User: The target is a periplasmic heavy metal sensor from Chitinophagaceae: MKKIFYILLFTFSLSSVSFAQEDDDPGGKLRDKMIEFIQDRLGLSKAEAQKFQPVFLDYLKDMRNTKQQFKGDKLILQQKIVDLRIRYRDQFKPIIGEKRSNAVFQHERDFVEKAIQERNDRLQNRQQEGRANKKTGLLQ

The starting binder is an antibody Fv: VH: QVQLQESGPGLVKPSQTLSLTCSFSGFSRSSSSYRLGWIRQPSGKGLEWLAYITDSGRTHYNPSLKSRLTISKDTSKNQVSLKITSVTAADTAVYFCARSGIFGWIYWGQGTLVTVSS VL: DIQMTQSTSSLSASVGDRVTITCRASQRQESLVAWYQQKPGKAVKLLIYNSDMLASGVPSRFSGSGSGTDYTLTISSLQQEDFATYFCQQDSSLTFTFGQGTKLEIK

Modelled complex:
Amino acid sequence: MKKIFYILLFTFSLSSVSFAQEDDDPGGKLRDKMIEFIQDRLGLSKAEAQKFQPVFLDYLKDMRNTKQQFKGDKLILQQKIVDLRIRYRDQFKPIIGEKRSNAVFQHERDFVEKAIQERNDRLQNRQQEGRANKKTGLLQ
Amino acid sequence: QVQLQESGPGLVKPSQTLSLTCSFSGFSRSSSSYRLGWIRQPSGKGLEWLAYITDSGRTHYNPSLKSRLTISKDTSKNQVSLKITSVTAADTAVYFCARSGIFGWIYWGQGTLVTVSS
Amino acid sequence: DIQMTQSTSSLSASVGDRVTITCRASQRQESLVAWYQQKPGKAVKLLIYNSDMLASGVPSRFSGSGSGTDYTLTISSLQQEDFATYFCQQDSSLTFTFGQGTKLEIK
């Protein structure tokens, strides 16, 4: 269960993180955390961030649709994801410049990895402490 | 280890500006936490988040207090500061500095009491 | 702003009791709710994040649950050191808000 959850979170977090399909649904709240993180790591100005955000939201919507459409064919899905990322990199360039546009998807991956790692670290520490308590008591 | 230490004036007169400083140490560049912020607690009351600043310097403020708040960072001194203008007795509280990760406010200072009184 | 309401301000219990503290949000939280413990004169301690995930160093007698607008913190067997004030917090927005707190007292 936990390994399957972390694997799915890593592989689908870029598009399967609770991003709402409807804009007025608060279901996109983890998406807001991701966007803040990416903007912070890219060092975007307020003006750049305002222009970047709607394009990145479109990217996330297209990524989710692509994963849904091609979930039955992993190789074709990977091809479509690469094509999608290249297309959006070209759309980011006039807003944030070429150098930072090349780094967007690495920071997206970093967010997912940090979210998985932060949660995993807390779980491992609790499991270690639970095992120690179990050694002297009935905790697990 | 992560350490957060608040420093404040103790006593501030009404209508003045309250200035607080948080000194921090022990976090690494690979840390999963990236926000530093201020949370306060009036005597016998709950917690109220005031503001945070991210590692890159982006700021966010409690909307109900935004016009009176300024958060800033001095990376050379490992300090984050908060200013609250035009204070009243309602600003009397314990002020906590805290550090947030993606989920939750993970590290908290012990707090510093600020009293607004004539 | 998302309001977090803890309708019970004070709760009396004995060591060994099962205690449940509730929190209601004004909007759906997607399980992005945290719980904190505060003892007088001490720094605040994160207990639970994402409604049910136990923070580092927190005993397993603490658990969280909930979804949508209704969230709970449960202490399965109350210990002497658990008498404190407990706060919920919405972690779903970048403008964080806390509940009013529930003080857990010795009966």

What is the site like?

Model: It is mostly helical and rich in charge. One target stretch presents K33, E36, D40 and R41 alongside hydrophobic L30 and F37. Another runs from F111 to E129 and includes R122 and R126. Binder residues are marked heavy or light, the rest are the target's, and numbering is sequential along each chain. All structures and binding effects here are computed, and none has been checked by experiment.

User: What does heavy R58S do?

Model: Heavy R58, in CDR-H2, only grazes Q39, D40, L44, S45 and A49. Predicted binding is about the same with serine, so the start remains the baseline. Serine makes no lasting contact, suggesting that the arginine contributes little in this setting.

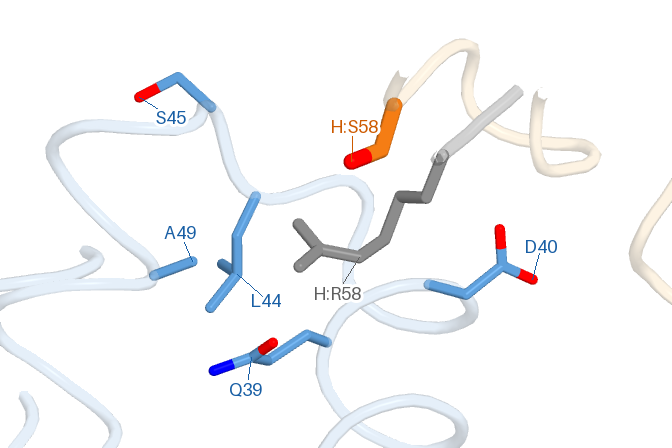
Heavy R58S is shown near target Q39, D40 and L44, with the old side chain gray, the new one orange and target residues blue. Throughout, dashed lines are the polar contacts of just the one model drawn; the description keeps to bonds found in a majority of the models.

User: How about heavy Y34R + light L32F?

Model: Heavy Y34 in CDR-H1 hydrogen-bonds to E36 and rests against F37, while light L32 in CDR-L1 brushes K29 and L30. This variant ranks worse. The arginine finds no steady partner, the phenylalanine lies against K29 and K33, and the binder shifts, losing the backbone hydrogen bond from light D91 to K33. Either removing the tyrosine or adding bulk near K33 could be responsible.

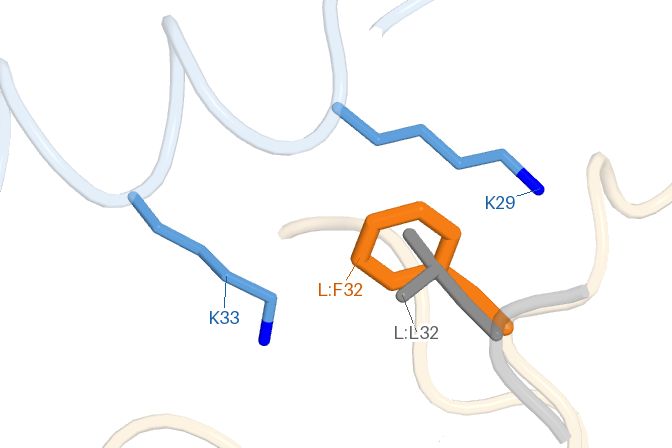
Light L32F is shown with target K29 and K33, the old binder overlaid on the new pose.

User: And heavy F103V + light L94R?

Model: Heavy F103 in CDR-H3 sits against L30, and light L94 in CDR-L3 against E36. Predicted binding is far weaker. The binder cannot be placed reliably, so its new contacts are unknown. Lost aromatic packing or added positive charge near K33 might explain this, but the swaps are not separated.

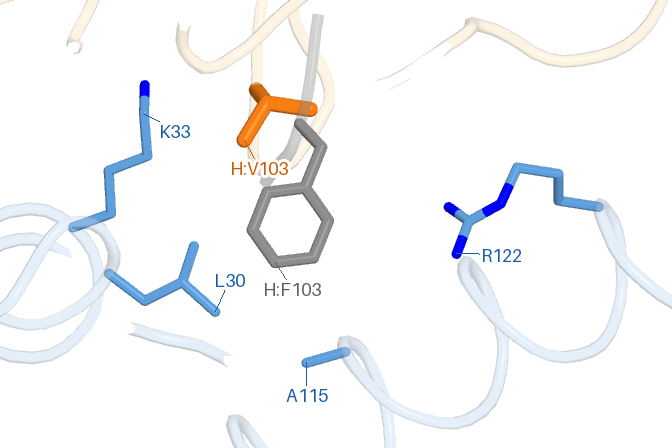
Heavy F103V is shown with target L30, K33, A115 and R122.

User: What happens with heavy S32F + heavy T54S?

Model: Heavy S32 in CDR-H1 skims E118, and heavy T54 in CDR-H2 hydrogen-bonds to D40. The ranking hardly moves, and neither swap is kept. The phenylalanine only brushes R41 and K114, while serine preserves the D40 bond. The pose shifts, with contacts gained and lost elsewhere that may cancel out.

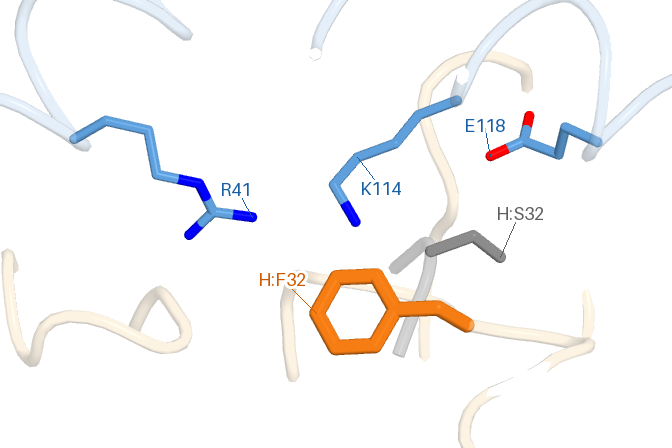
Heavy S32F is shown with target R41, K114 and E118.

User: What about light F96L?

Model: This CDR-L3 phenylalanine has only a glancing contact with K33. Predicted affinity holds level, so the baseline stays. Leucine has no steady contact, and although heavy F103 gains a backbone hydrogen bond to E118, the lost ring itself seems to matter little.

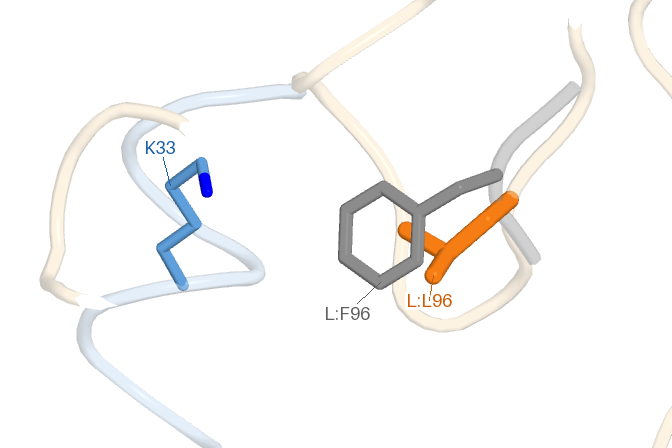
Light F96L is shown with target K33.

User: How does heavy R58L + heavy F103Y fare?

Model: Heavy R58 lies loosely by D40 and its neighbors, and heavy F103 contacts L30. The variant is predicted to bind more weakly, and its placement is too uncertain to read contacts from. Since heavy position 58 tolerates serine, suspicion falls on adding a polar hydroxyl near L30, though the new leucine cannot be excluded.

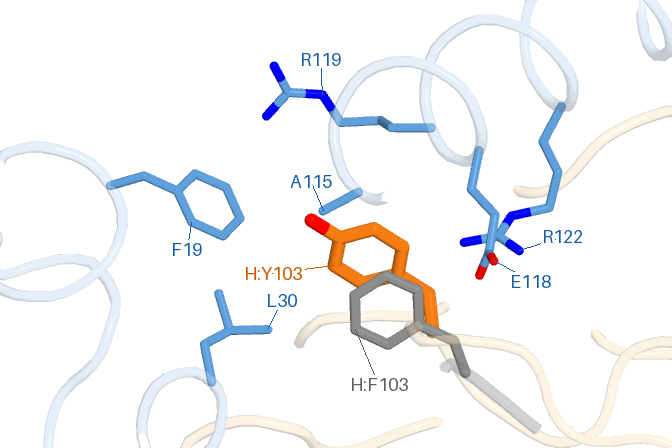
Heavy F103Y is shown with target residues including L30, A115, E118 and R122.

User: What comes of heavy G101S + light L54H?

Model: Heavy G101 in CDR-H3 has no stable contact, and light L54 in CDR-L2 leans on R126. The modelled interface deteriorates. Serine does hydrogen-bond to E118, and histidine has hydrogen bonds with R122 and R126, but heavy F103 leaves L30 and light D91 moves its backbone bond from K33 to K29. The new polar contacts may not repay the disruption of existing ones.

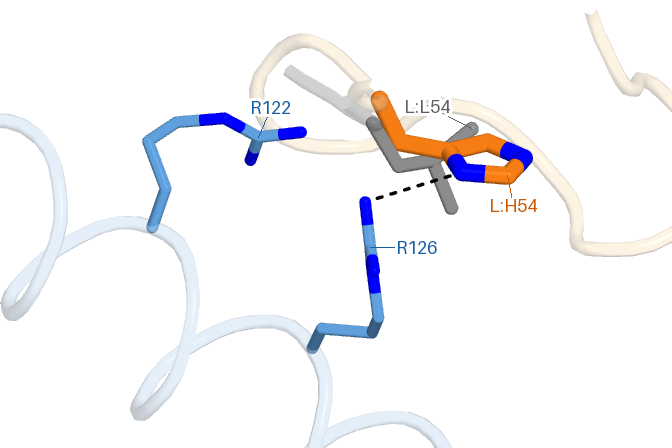
Light L54H is shown with target R122 and R126.

User: And light L54F alone?

Model: It replaces the same leucine against R126. Predicted binding is essentially unchanged, and leucine stays. The ring also lies against R126, so either nonpolar side chain seems able to cover that arginine.

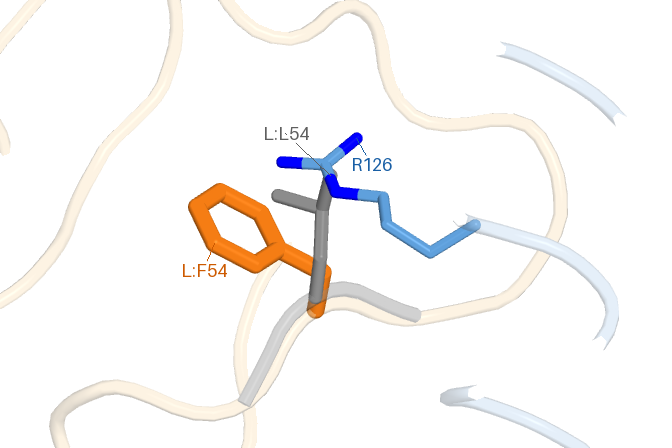
Light L54F is shown with target R126.

User: What does heavy T54H + heavy D55N do?

Model: In CDR-H2, heavy T54 hydrogen-bonds to D40, while heavy D55 lightly touches D40 and R41. Predicted affinity falls sharply, and no dependable pose emerges. Histidine may be too bulky where threonine and serine both fit, and asparagine removes a negative charge near R41. Either could contribute.

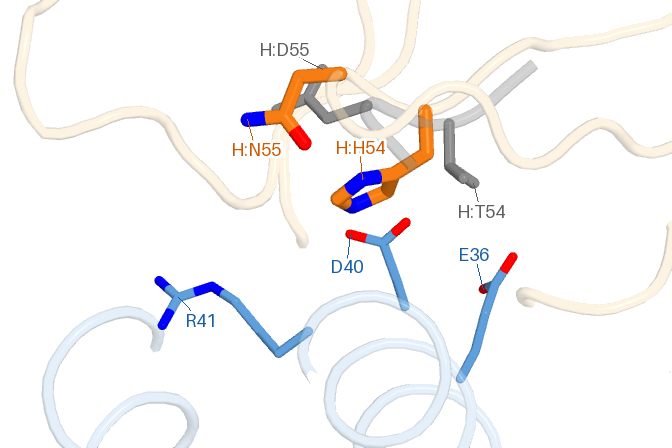
Heavy T54H + heavy D55N is shown with target E36, D40 and R41.

User: How about light S92A?

Model: This CDR-L3 serine rests against K29. The variant ranks level with the baseline and is not carried forward. Alanine makes the same contact, so the hydroxyl appears dispensable.

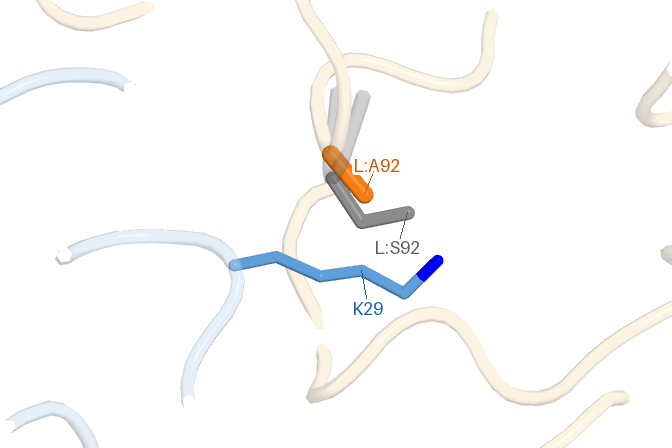
Light S92A is shown with target K29.

User: And heavy G57D?

Model: Heavy G57 in CDR-H2 just reaches D40. There is no real change in predicted binding, so glycine stays. The aspartate makes no steady contact and probably leaves its charge in solvent.

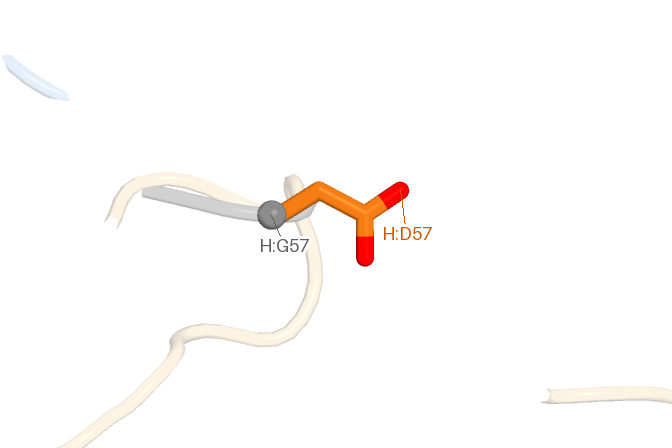
Heavy G57D is shown with the old binder overlaid on the new pose and no target residue near enough to draw.

User: What about light S56G?

Model: Light S56 in CDR-L2 hydrogen-bonds to N125. Predicted affinity is about the same, leaving the baseline in place. Glycine only skims R122 and N125, while light R28 gains a salt bridge to D24. The lost bond may be worth little, or be offset by that gain.

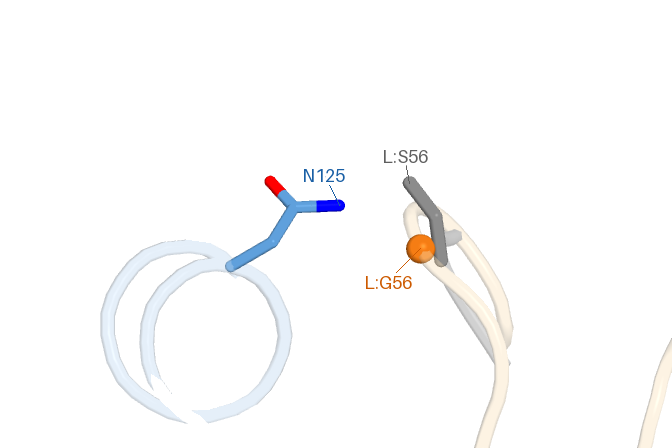
Light S56G is shown with target N125.

User: What happens with heavy S56T?

Model: This CDR-H2 serine sits against D40 and hydrogen-bonds to it through both backbone and side chain. Predicted binding is stronger, and the variant becomes the baseline. Threonine bonds to the side chain and backbone of D40 and extends the packing to R41. Elsewhere, heavy F103 gains a backbone bond to E118 and heavy Y52 loses its packing with E36. The likely benefit is a methyl group that adds contact while the hydroxyl is preserved.

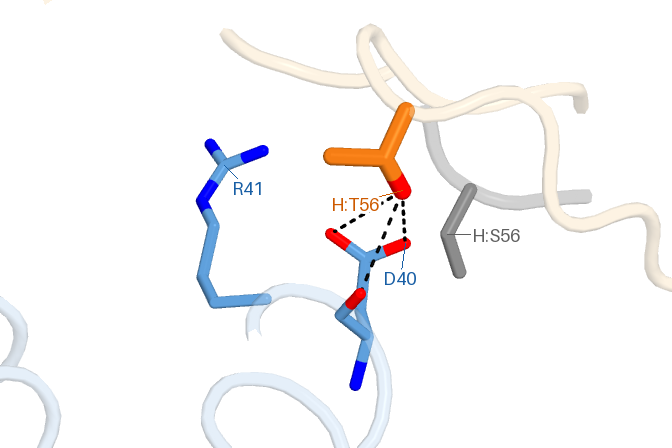
Heavy S56T is shown with target D40 and R41.

User: What does heavy I102L do on that baseline?

Model: Heavy I102 in CDR-H3 nestles among F111, K114, A115 and E118, with backbone hydrogen bonds to K33 and E118. The modelled interface improves, so this swap joins heavy S56T in the baseline. Leucine keeps those contacts and also reaches F37, perhaps because its branching suits the hydrophobic patch. Heavy D55 also gains a salt bridge to R41, though it nears the like-charged D40, and heavy Y34 loses its bond to E36.

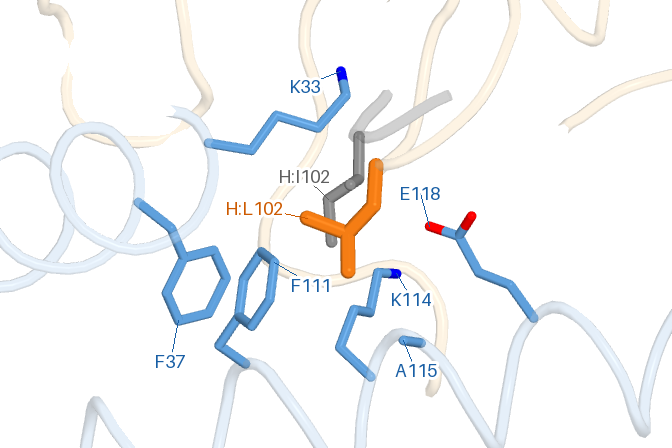
Heavy I102L is shown with target K33, F37, F111, K114, A115 and E118.

User: And heavy L102I + light A55E?

Model: The first swap restores isoleucine where leucine touches F37 and the patch around F111. The second replaces a CDR-L2 alanine that only grazes R126. The pair is predicted to bind more tightly and becomes the baseline. Isoleucine gives up F37, while glutamate forms a salt bridge with R122 and a backbone hydrogen bond to R126. This variant differs from the earlier heavy S56T baseline only by light A55E, so the gain points to the glutamate, probably because it complements the arginine-rich helix.

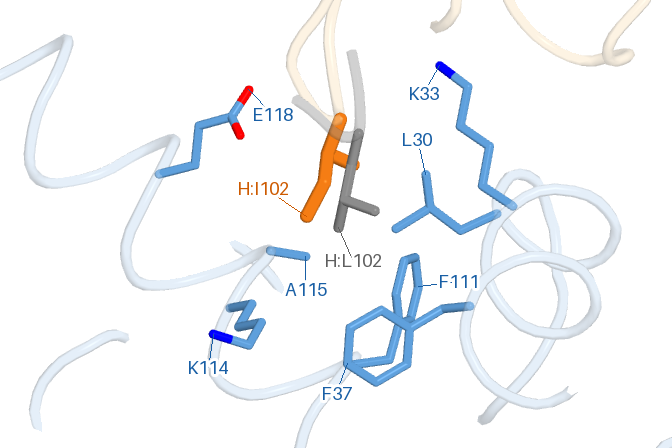
Heavy L102I is shown with target residues including F37, F111, K114 and A115.

User: How does heavy T54N + light L32I fare?

Model: Heavy T54 hydrogen-bonds to D40, and light L32 now rests against K29 and L30. The variant ranks about the same, so neither swap is kept. Isoleucine retains both contacts, while asparagine only brushes E36 and D40. That hydrogen bond seems expendable here, perhaps because heavy T56 and heavy R58 also hold D40.

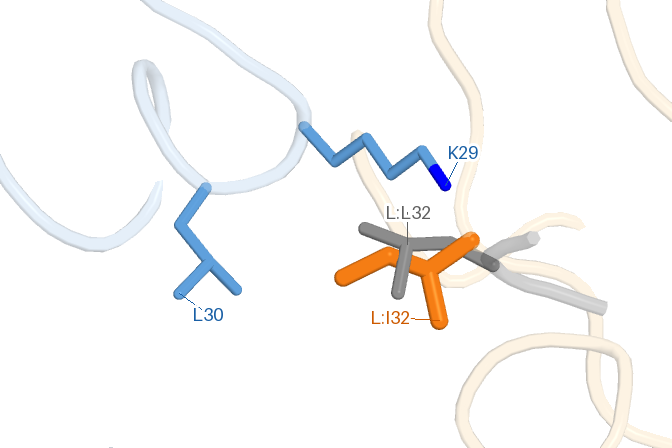
Light L32I is shown with target K29 and L30.

User: Which design ranks best overall?

Model: The one carrying heavy S56T + light A55E, which ranks far better than the start and has a confidently predicted interface: VH: QVQLQESGPGLVKPSQTLSLTCSFSGFSRSSSSYRLGWIRQPSGKGLEWLAYITDTGRTHYNPSLKSRLTISKDTSKNQVSLKITSVTAADTAVYFCARSGIFGWIYWGQGTLVTVSS VL: DIQMTQSTSSLSASVGDRVTITCRASQRQESLVAWYQQKPGKAVKLLIYNSDMLESGVPSRFSGSGSGTDYTLTISSLQQEDFATYFCQQDSSLTFTFGQGTKLEIK

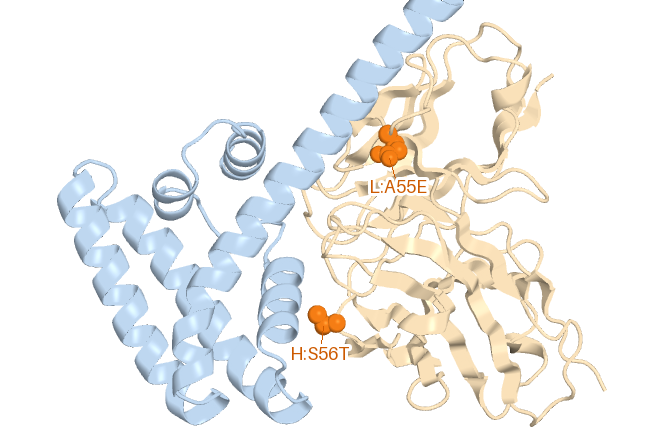
The whole complex is shown with the target pale blue, the binder pale orange and side chains that differ from the start as orange spheres.

User: What does this target want from a binder?

Model: The predictions favor a hydrophobic CDR-H3 tip surrounded by matched polar groups. Heavy position 102 suits a branched aliphatic side chain against F111, K114 and A115. Leucine ranks above isoleucine in a direct comparison, but is untested alongside light E55. Heavy F103 is best left as phenylalanine against L30.

Around that center, they favor threonine at heavy 56 for D40, a compact polar residue at heavy 54, and acidic side chains facing the target's basic ones: light E55 with R122, light D91 with K33 and heavy D55 with R41. Heavy R35 and heavy Y52 engage E36, and either leucine or phenylalanine at light 54 covers R126.

The predictions caution against shrinking heavy F103 or adding a hydroxyl to it, combining bulk at heavy 54 with a neutral heavy 55, and placing arginine at heavy 34 or light 94, though each warning comes from paired swaps. They also disfavor adding hydrogen bonds at the cost of established contacts with L30 and K33.